How can a small helical protein cover a surface where oily side chains sit among charged and polar ones? That is the problem posed by this site on an archaeal Type I restriction enzyme R protein N-terminal domain-containing protein. Burying nonpolar surface is generally favorable, but any polar group cut off from water needs a new partner. All structures and binding effects here are computed, not measured, and may be mistaken.

Target sequence: MYNGTFTKAELENLINFCLQKLRRLDRYLLDEEVNERTITHKLAEYLQQQIPEFNVDCEYNRFKQRDIKDIVKRLELPKDNNNWDDTKLSPVIPDIIIHERGPHGKNILVIEVKKSSSSSSETLDRNKLIAFTTDPLNYELGLFLKIGLDNEDDIMDWYFHGARIN

Starting minibinder, 85 residues: MSEEDEIFEELYRAARRNRRLFREILKIIRKMFRLLRKGELTEEELERYAEELLRLVGRNVYIKLIIFAFLEEIIEEEEERRRRQ

Folding the sequences together gives this model.
Amino acid sequence: MYNGTFTKAELENLINFCLQKLRRLDRYLLDEEVNERTITHKLAEYLQQQIPEFNVDCEYNRFKQRDIKDIVKRLELPKDNNNWDDTKLSPVIPDIIIHERGPHGKNILVIEVKKSSSSSSETLDRNKLIAFTTDPLNYELGLFLKIGLDNEDDIMDWYFHGARIN
Amino acid sequence: MSEEDEIFEELYRAARRNRRLFREILKIIRKMFRLLRKGELTEEELERYAEELLRLVGRNVYIKLIIFAFLEEIIEEEEERRRRQ
Repeated sequence: MYNGTFTKAELENLINFCLQKLRRLDRYLLDEEVNERTITHKLAEYLQQQIPEFNVDCEYNRFKQRDIKDIVKRLELPKDNNNWDDTKLSPVIPDIIIHERGPHGKNILVIEVKKSSSSSSETLDRNKLIAFTTDPLNYELGLFLKIGLDNEDDIMDWYFHGARIN
Repeated sequence: MSEEDEIFEELYRAARRNRRLFREILKIIRKMFRLLRKGELTEEELERYAEELLRLVGRNVYIKLIIFAFLEEIIEEEEERRRRQ
């Protein structure tokens, strides 16, 4: 039985509404040279305005790079590699989440945002959504959102329980 | 215990239960960083290594999350280098 906070259709309408607002108010940000992070933050602002009862956060750190290095150290793996200390790690963070902050809060939607001009790995973004919509994070739905530039259409691919559903 | 602490403990347990696999994954990741820092990691090679890592980890979501931390950094460093050109 599906017991999610929102249906896919409700979230899709919400996302489309916010994208139209972005295009109307912030069209100059829809440029190949503008960092995806800027567009992502503006989209999250508009989403937050529409759903004040939930938290919409960007770049919400789910674990620290120290934790990964601690796992390697505790397992002594590999014994002949002691130089992970100077390896920089990025936090594993989703671009946008809709959730309830705090312990035991609901994880409602996770969004990975990409511009149509980007050549960077969509495979990684899609695999992140597969992982985020399963244990332990259990986001109710995941969205791969590719924002169209230069008259390209937006792409919205939805994820549920570790699988694409559209 | 916080949600982050619970996730860390699950990450640790998954790596411990799959120590040999985790070691193989770290070897591939180390090679990717070495090539990246020498300027020898092409975008095609990055995609191939990422696909190999994801195939090796299979359904182990906890180890997959660990892989993402490394892959995100590799991709960020590669994109930063490209922007500076």

## Variant 1: R30Y and L54Q

Problem: What happens when the binder takes R30Y in helix 2 and L54Q in helix 3?

Solution: It comes out far behind the start in the prediction. Originally, Arg30 lies against target Trp84 and Leu54 against target Asn127. The variant has no reliable pose, and neither swap can be blamed alone.

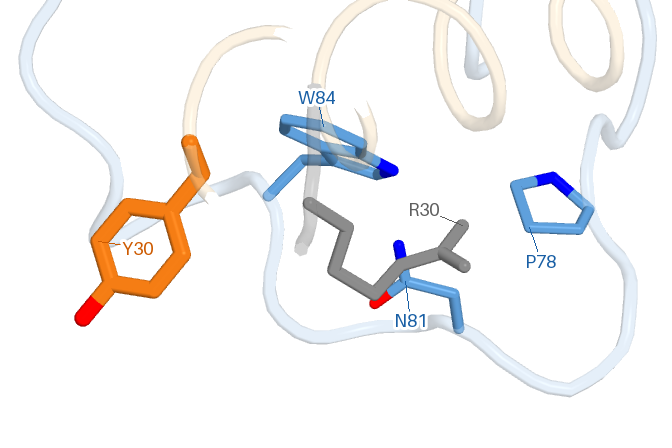
R30Y laid onto the earlier pose, with the old side chain gray, the new one orange, and target Pro78, Asn81 and Trp84 blue. Here and below, any dashes link polar atoms that lie close in one sampled model; the text goes by what most predictions agree on, which may be fewer bonds.

## Variant 2: L71N

Problem: How does L71N, a small amide in binder helix 4, fare?

Solution: It is far inferior to the start by the score. Leu71 rests against target Leu124. The variant cannot be placed with confidence, but asparagine is probably a poor partner for that nonpolar side chain.

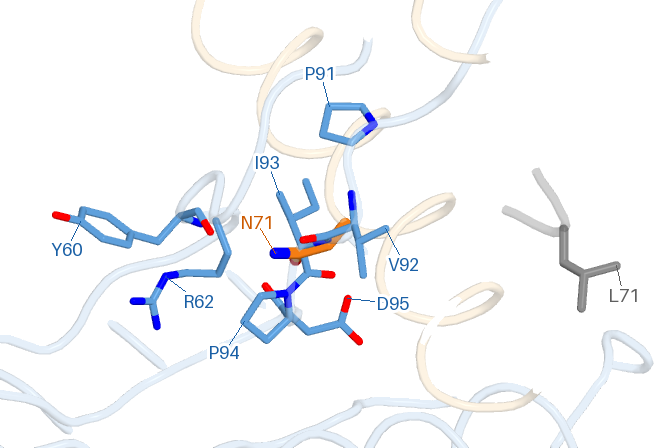
L71N laid onto the earlier pose, with target residues including Pro91, Val92 and Ile93.

## Variant 3: F70H

Problem: What does F70H, exchanging one ring for another in binder helix 4, do?

Solution: The variant is far less likely to bind than the start, by the model. Phe70 sits among target Ile68, Trp84 and Leu89. No dependable pose emerges with histidine, whose smaller, polar ring may suit this oily cluster badly.

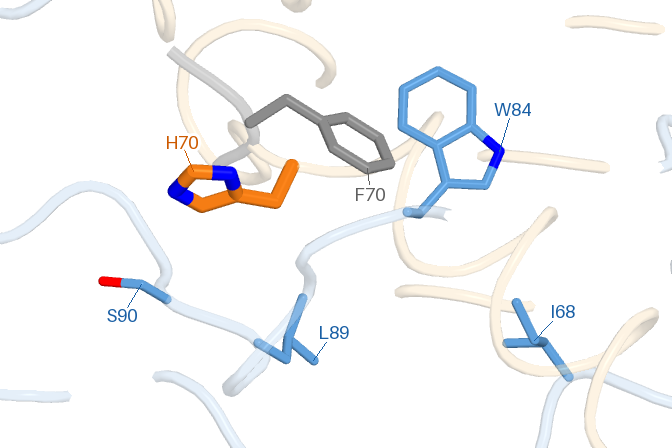
F70H with target Ile68, Trp84, Leu89 and Ser90.

## Variant 4: F68Y and E76Q

Problem: What follows from pairing F68Y with E76Q in binder helix 4?

Solution: The pair comes out behind the start in the prediction. Phe68 contacts target Val92, Leu124, Asn127, Lys128 and Ala131, while binder Glu76 only grazes target Arg37. An added hydroxyl may be hard to accommodate at position 68, but the new pose is uncertain and the swaps are not separated.

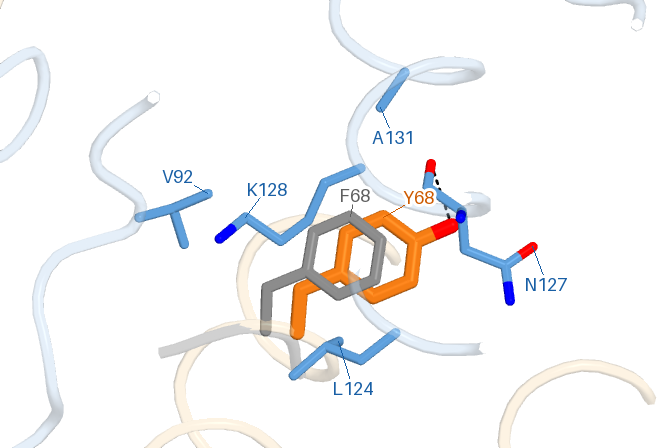
F68Y with target Val92, Leu124, Asn127, Lys128 and Ala131.

## Variant 5: R37K and L54F

Problem: How does the binder respond to R37K in helix 2 with L54F in helix 3?

Solution: It is far superior by the score, and both swaps enter the best design so far. Leu54 meets only target Asn127, whereas Phe54 also reaches Thr123 and Leu124. Position 37 stays marginal, brushing target Asn82 and Trp84 instead of Thr87. Binder Glu9 gains a salt bridge to target Arg74, and binder Arg30 a hydrogen bond to the backbone of target Pro78. The ring's wider coverage plausibly helps, though the credit belongs to the pair.

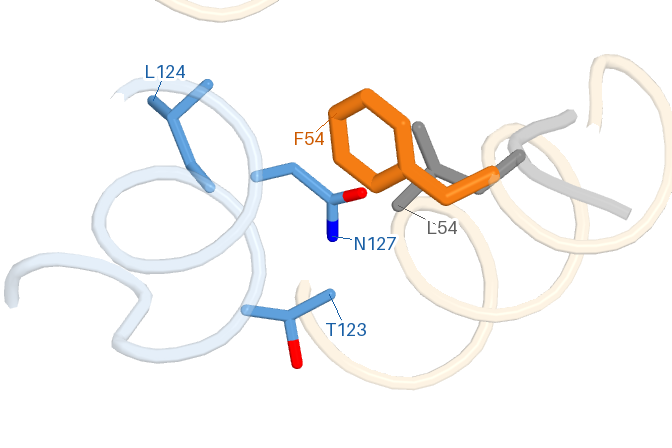
L54F with target Thr123, Leu124 and Asn127.

## Variant 6: E72V

Problem: What is the effect of E72V, which removes a charge from binder helix 4?

Solution: In the prediction, it falls far behind the best design so far. Glu72 leans on target Leu124 and forms a salt bridge with target Lys128. Valine cannot make that charge pair, a likely cost, although there is no trustworthy pose to inspect.

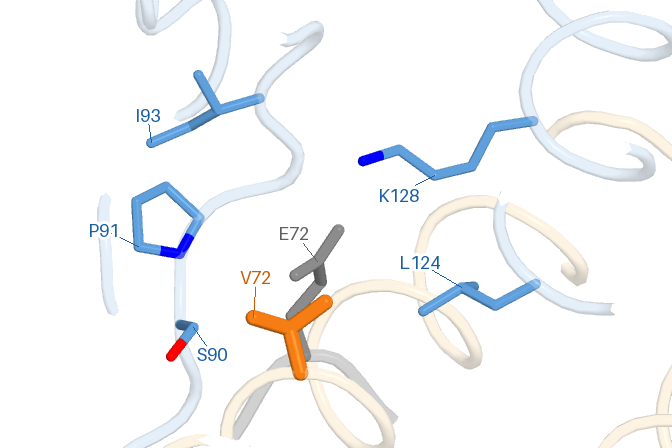
E72V laid onto the earlier pose, with target residues including Ser90, Leu124 and Lys128.

## Variant 7: F70K

Problem: How does F70K, a flexible, charged chain in binder helix 4, compare?

Solution: By the model, binding is far less likely. In the best design so far, Phe70 contacts target Ile68 and Leu89. The variant's placement is unresolved, but the lysine and histidine results together suggest that this spot prefers a nonpolar group.

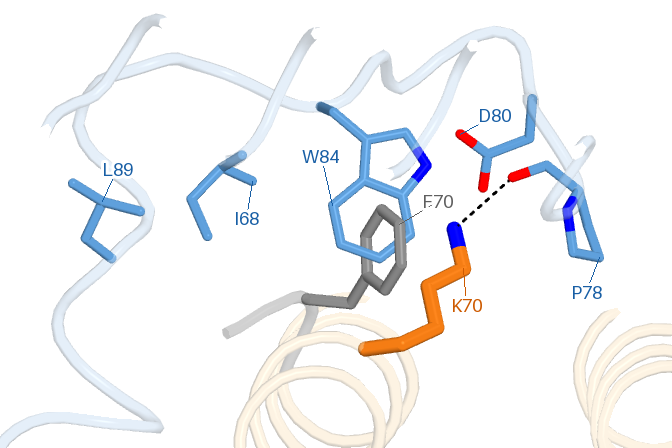
F70K with target Ile68, Pro78, Asp80, Trp84 and Leu89.

## Variant 8: E47M

Problem: What does E47M in binder helix 3 change?

Solution: The variant is inferior by the score. Glu47 hydrogen-bonds to target Ser121 and Thr123, whereas Met47 simply rests against target Ser119, Ser120 and Thr123. Binder Glu43 gains hydrogen bonds to the target backbone, but Phe54 loses target Thr123 and Leu124, and binder Lys64 loses its hydrogen bond to target Asn127. This hydroxyl-rich patch seems better served by a carboxylate.

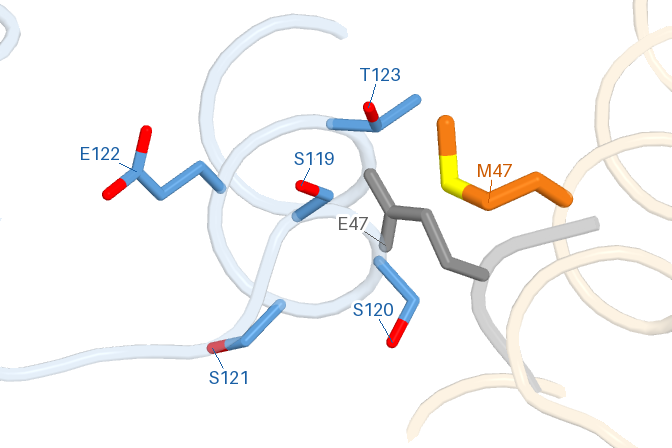
E47M with target Ser119, Ser120, Ser121, Glu122 and Thr123.

## Variant 9: R19V and E73D

Problem: What if the binder carries R19V in helix 2 and E73D in helix 4?

Solution: It comes out behind in the prediction. Arg19 skims target Leu75 and Leu77, and Val19 only Leu75. Glu73 lies along target Thr87, Lys88 and Leu89 and hydrogen-bonds to Ser90. Asp73 gives up Thr87 and Ser90 and bonds to the Leu89 backbone. Binder Arg30 also loses its bond to target Pro78. Aspartate's shorter reach may matter, but it is not tested alone.

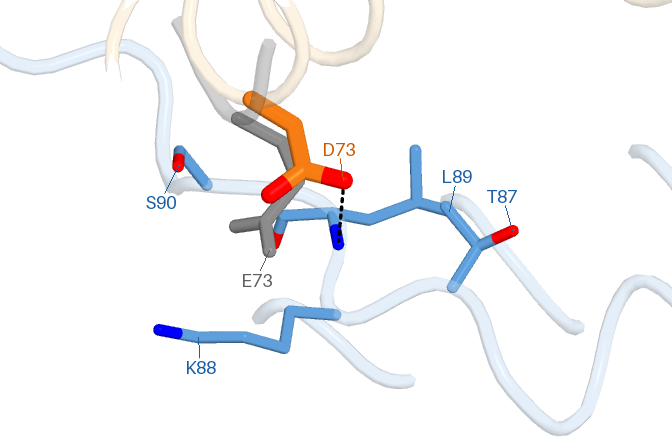
E73D with target Thr87, Lys88, Leu89 and Ser90.

## Variant 10: I29M

Problem: How does I29M, an unbranched chain in binder helix 2, fare?

Solution: It is far inferior by the score. Ile29 hardly reaches target Trp84, while Met29 settles against it, and binder Arg30 gains contact with target Lys79. However, binder Phe33 loses target Thr87, and binder Phe70 loses target Leu89. The local gain may disturb its neighbors, though the contacts do not clearly explain so large a drop.

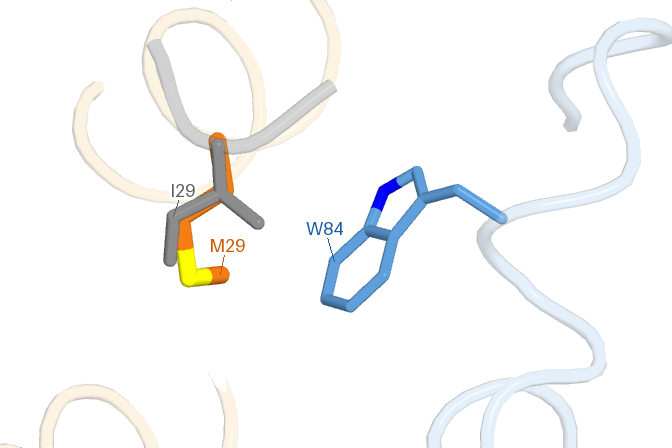
I29M with target Trp84.

## Variant 11: L26M

Problem: What does methionine do a turn earlier in that helix, as L26M?

Solution: The variant is more likely to bind, by the model, and L26M is carried forward. Leu26 only brushes target Val72, Leu77 and Trp84, whereas Met26 fits against Val72 and Trp84, perhaps through its longer reach. Binder Phe70 gains target Val72, and binder Arg30 trades its bond to target Pro78 for a salt bridge with target Glu76. Binder Glu9 loses its salt bridge, and binder Phe22 loses target Leu77.

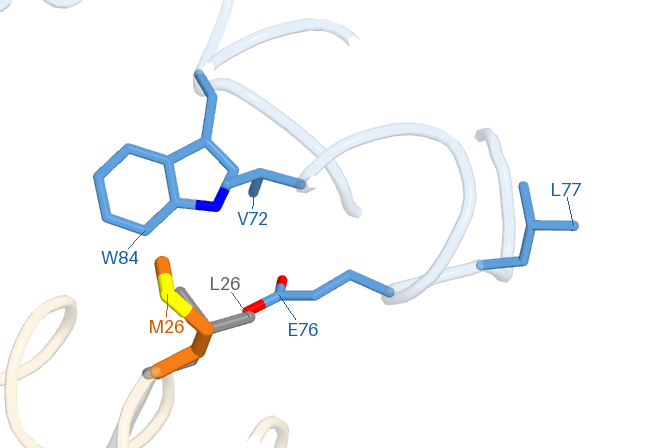
L26M with target Val72, Glu76, Leu77 and Trp84.

## Variant 12: F22G

Problem: What results from F22G in binder helix 2?

Solution: The prediction puts it far behind the best design so far. Phe22 covers target Val72 and Leu75, while Gly22 just grazes target Leu77. Binder Ala15 and Met26 pick up contacts, but Arg30 loses its salt bridge. Removing the ring probably leaves oily surface uncovered, and glycine may also loosen the helix.

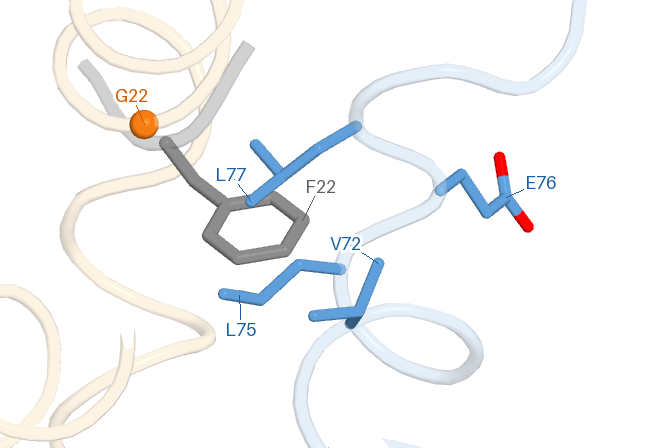
F22G with target Val72, Leu75, Glu76 and Leu77.

## Variant 13: R30N

Problem: How does R30N, a short neutral side chain in binder helix 2, compare?

Solution: It comes out far ahead in the prediction and joins the best design so far. Arg30 pairs with target Glu76 and lies on target Trp84, while Asn30 only lightly meets target Asn81, Asn82 and Trp84. Meanwhile, binder Phe22 and Met26 both gain packing against target Leu77. The smaller residue may let this nonpolar patch close up, outweighing the lost salt bridge.

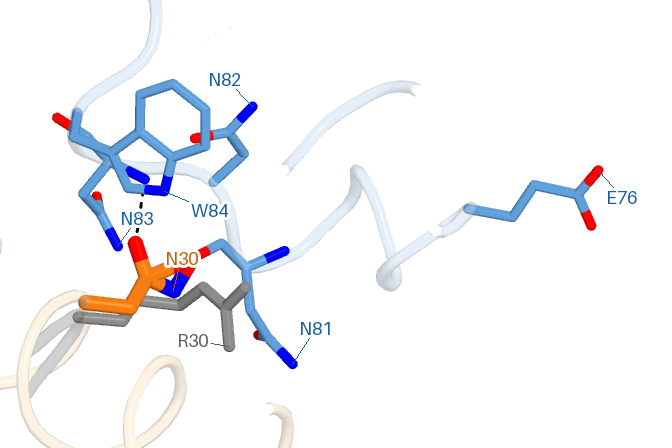
R30N with target Glu76, Asn81, Asn82, Asn83 and Trp84.

## Variant 14: A50S

Problem: What does adding a hydroxyl to binder helix 3, through A50S, do?

Solution: The variant is far less likely to bind, by the model. Ala50 makes only glancing contact with target Ser121 and Thr123, and serine yields no reliable pose. Those contacts do not explain the result; serine's lower helix propensity is one possibility.

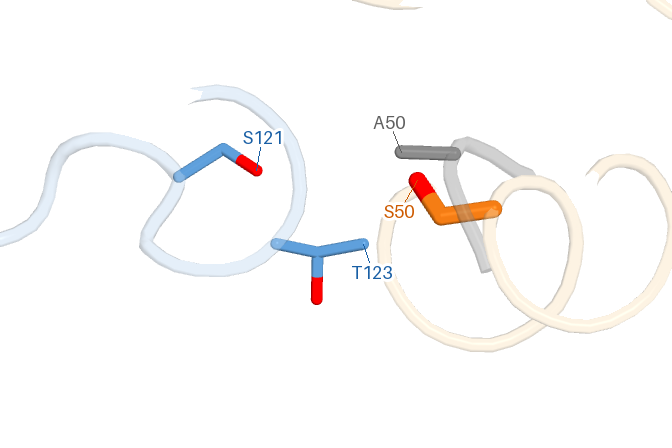
A50S laid onto the earlier pose, with target Ser121 and Thr123.

## Variant 15: R23E

Problem: What follows from reversing a charge in binder helix 2 with R23E?

Solution: The variant is about level by the score, and the swap is not kept. Arg23 rests on target Leu77, while Glu23 has no lasting target contact. Gains elsewhere may compensate: binder Phe8 meets target Phe63 and Ile68, and binder Arg19 hydrogen-bonds to the backbone of target Glu76.

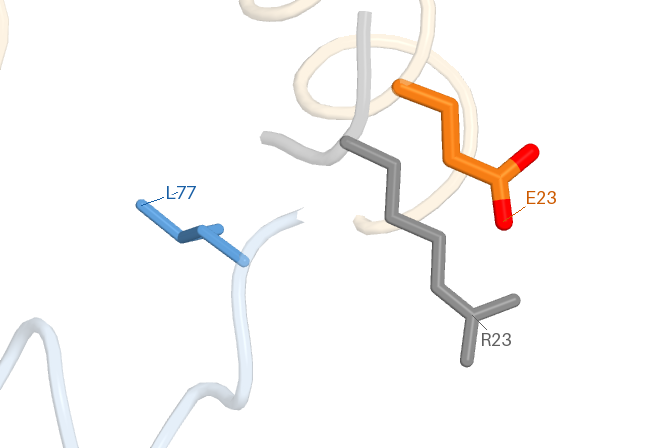
R23E with target Leu77.

## Variant 16: F22E

Problem: How does glutamate fare one position earlier, as F22E?

Solution: It is far inferior by the score. Phe22 contacts target Val72, Leu75 and Leu77, and Glu22 keeps only the leucines. Other contacts shift both ways, with binder Leu11 and Tyr12 losing target Ile71 while binder Tyr62 gains it. As with glycine, losing the ring probably hurts, and a carboxylate is costly to bury beside leucines.

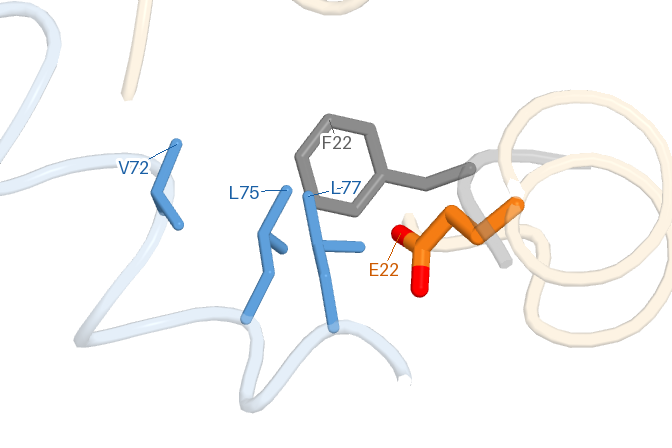
F22E with target Val72, Leu75 and Leu77.

## What this target wants

The overall best is variant 13, which carries L26M, R30N, R37K and L54F and comes out far ahead of the start in the prediction.

Final sequence: MSEEDEIFEELYRAARRNRRLFREIMKIINKMFRLLKKGELTEEELERYAEELFRLVGRNVYIKLIIFAFLEEIIEEEEERRRRQ

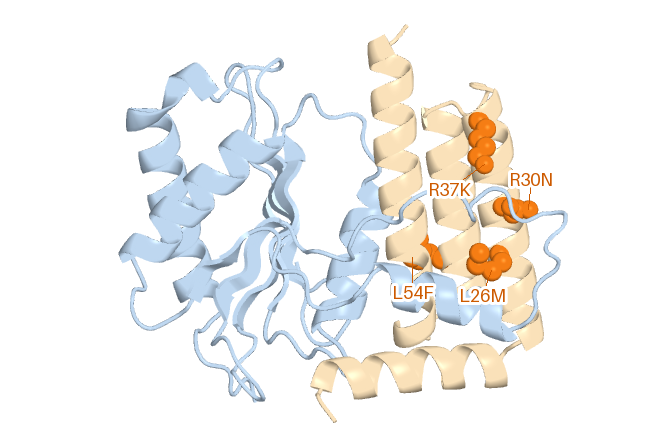
The final complex, with the target pale blue, the binder pale orange and the side chains changed from the start as orange spheres.

The predictions favor large nonpolar side chains over the target's oily patches. Binder Phe22 and Met26 together cover target Val72, Leu75, Leu77 and Trp84, while binder Phe70 meets target Val72, Trp84 and Leu89. Binder Phe54, Phe68 and Leu71 gather around target Leu124, though positions 54 and 68 are tested only in paired swaps. Binder helix 1 adds untested contacts around target Ile71.

They also favor glutamate where the target offers polar partners: binder Glu47 for target Ser121 and Thr123, Glu72 for target Lys128 and, less certainly, Glu73 for target Ser90. At binder position 30, a short asparagine is preferred to arginine, while position 23 accepts either charge.

By the model, the things to avoid in the binder are polar replacements at 22, 70 and 71, glycine at 22, nonpolar replacements at 47 and 72, and the seemingly mild swaps to methionine at 29 and serine at 50.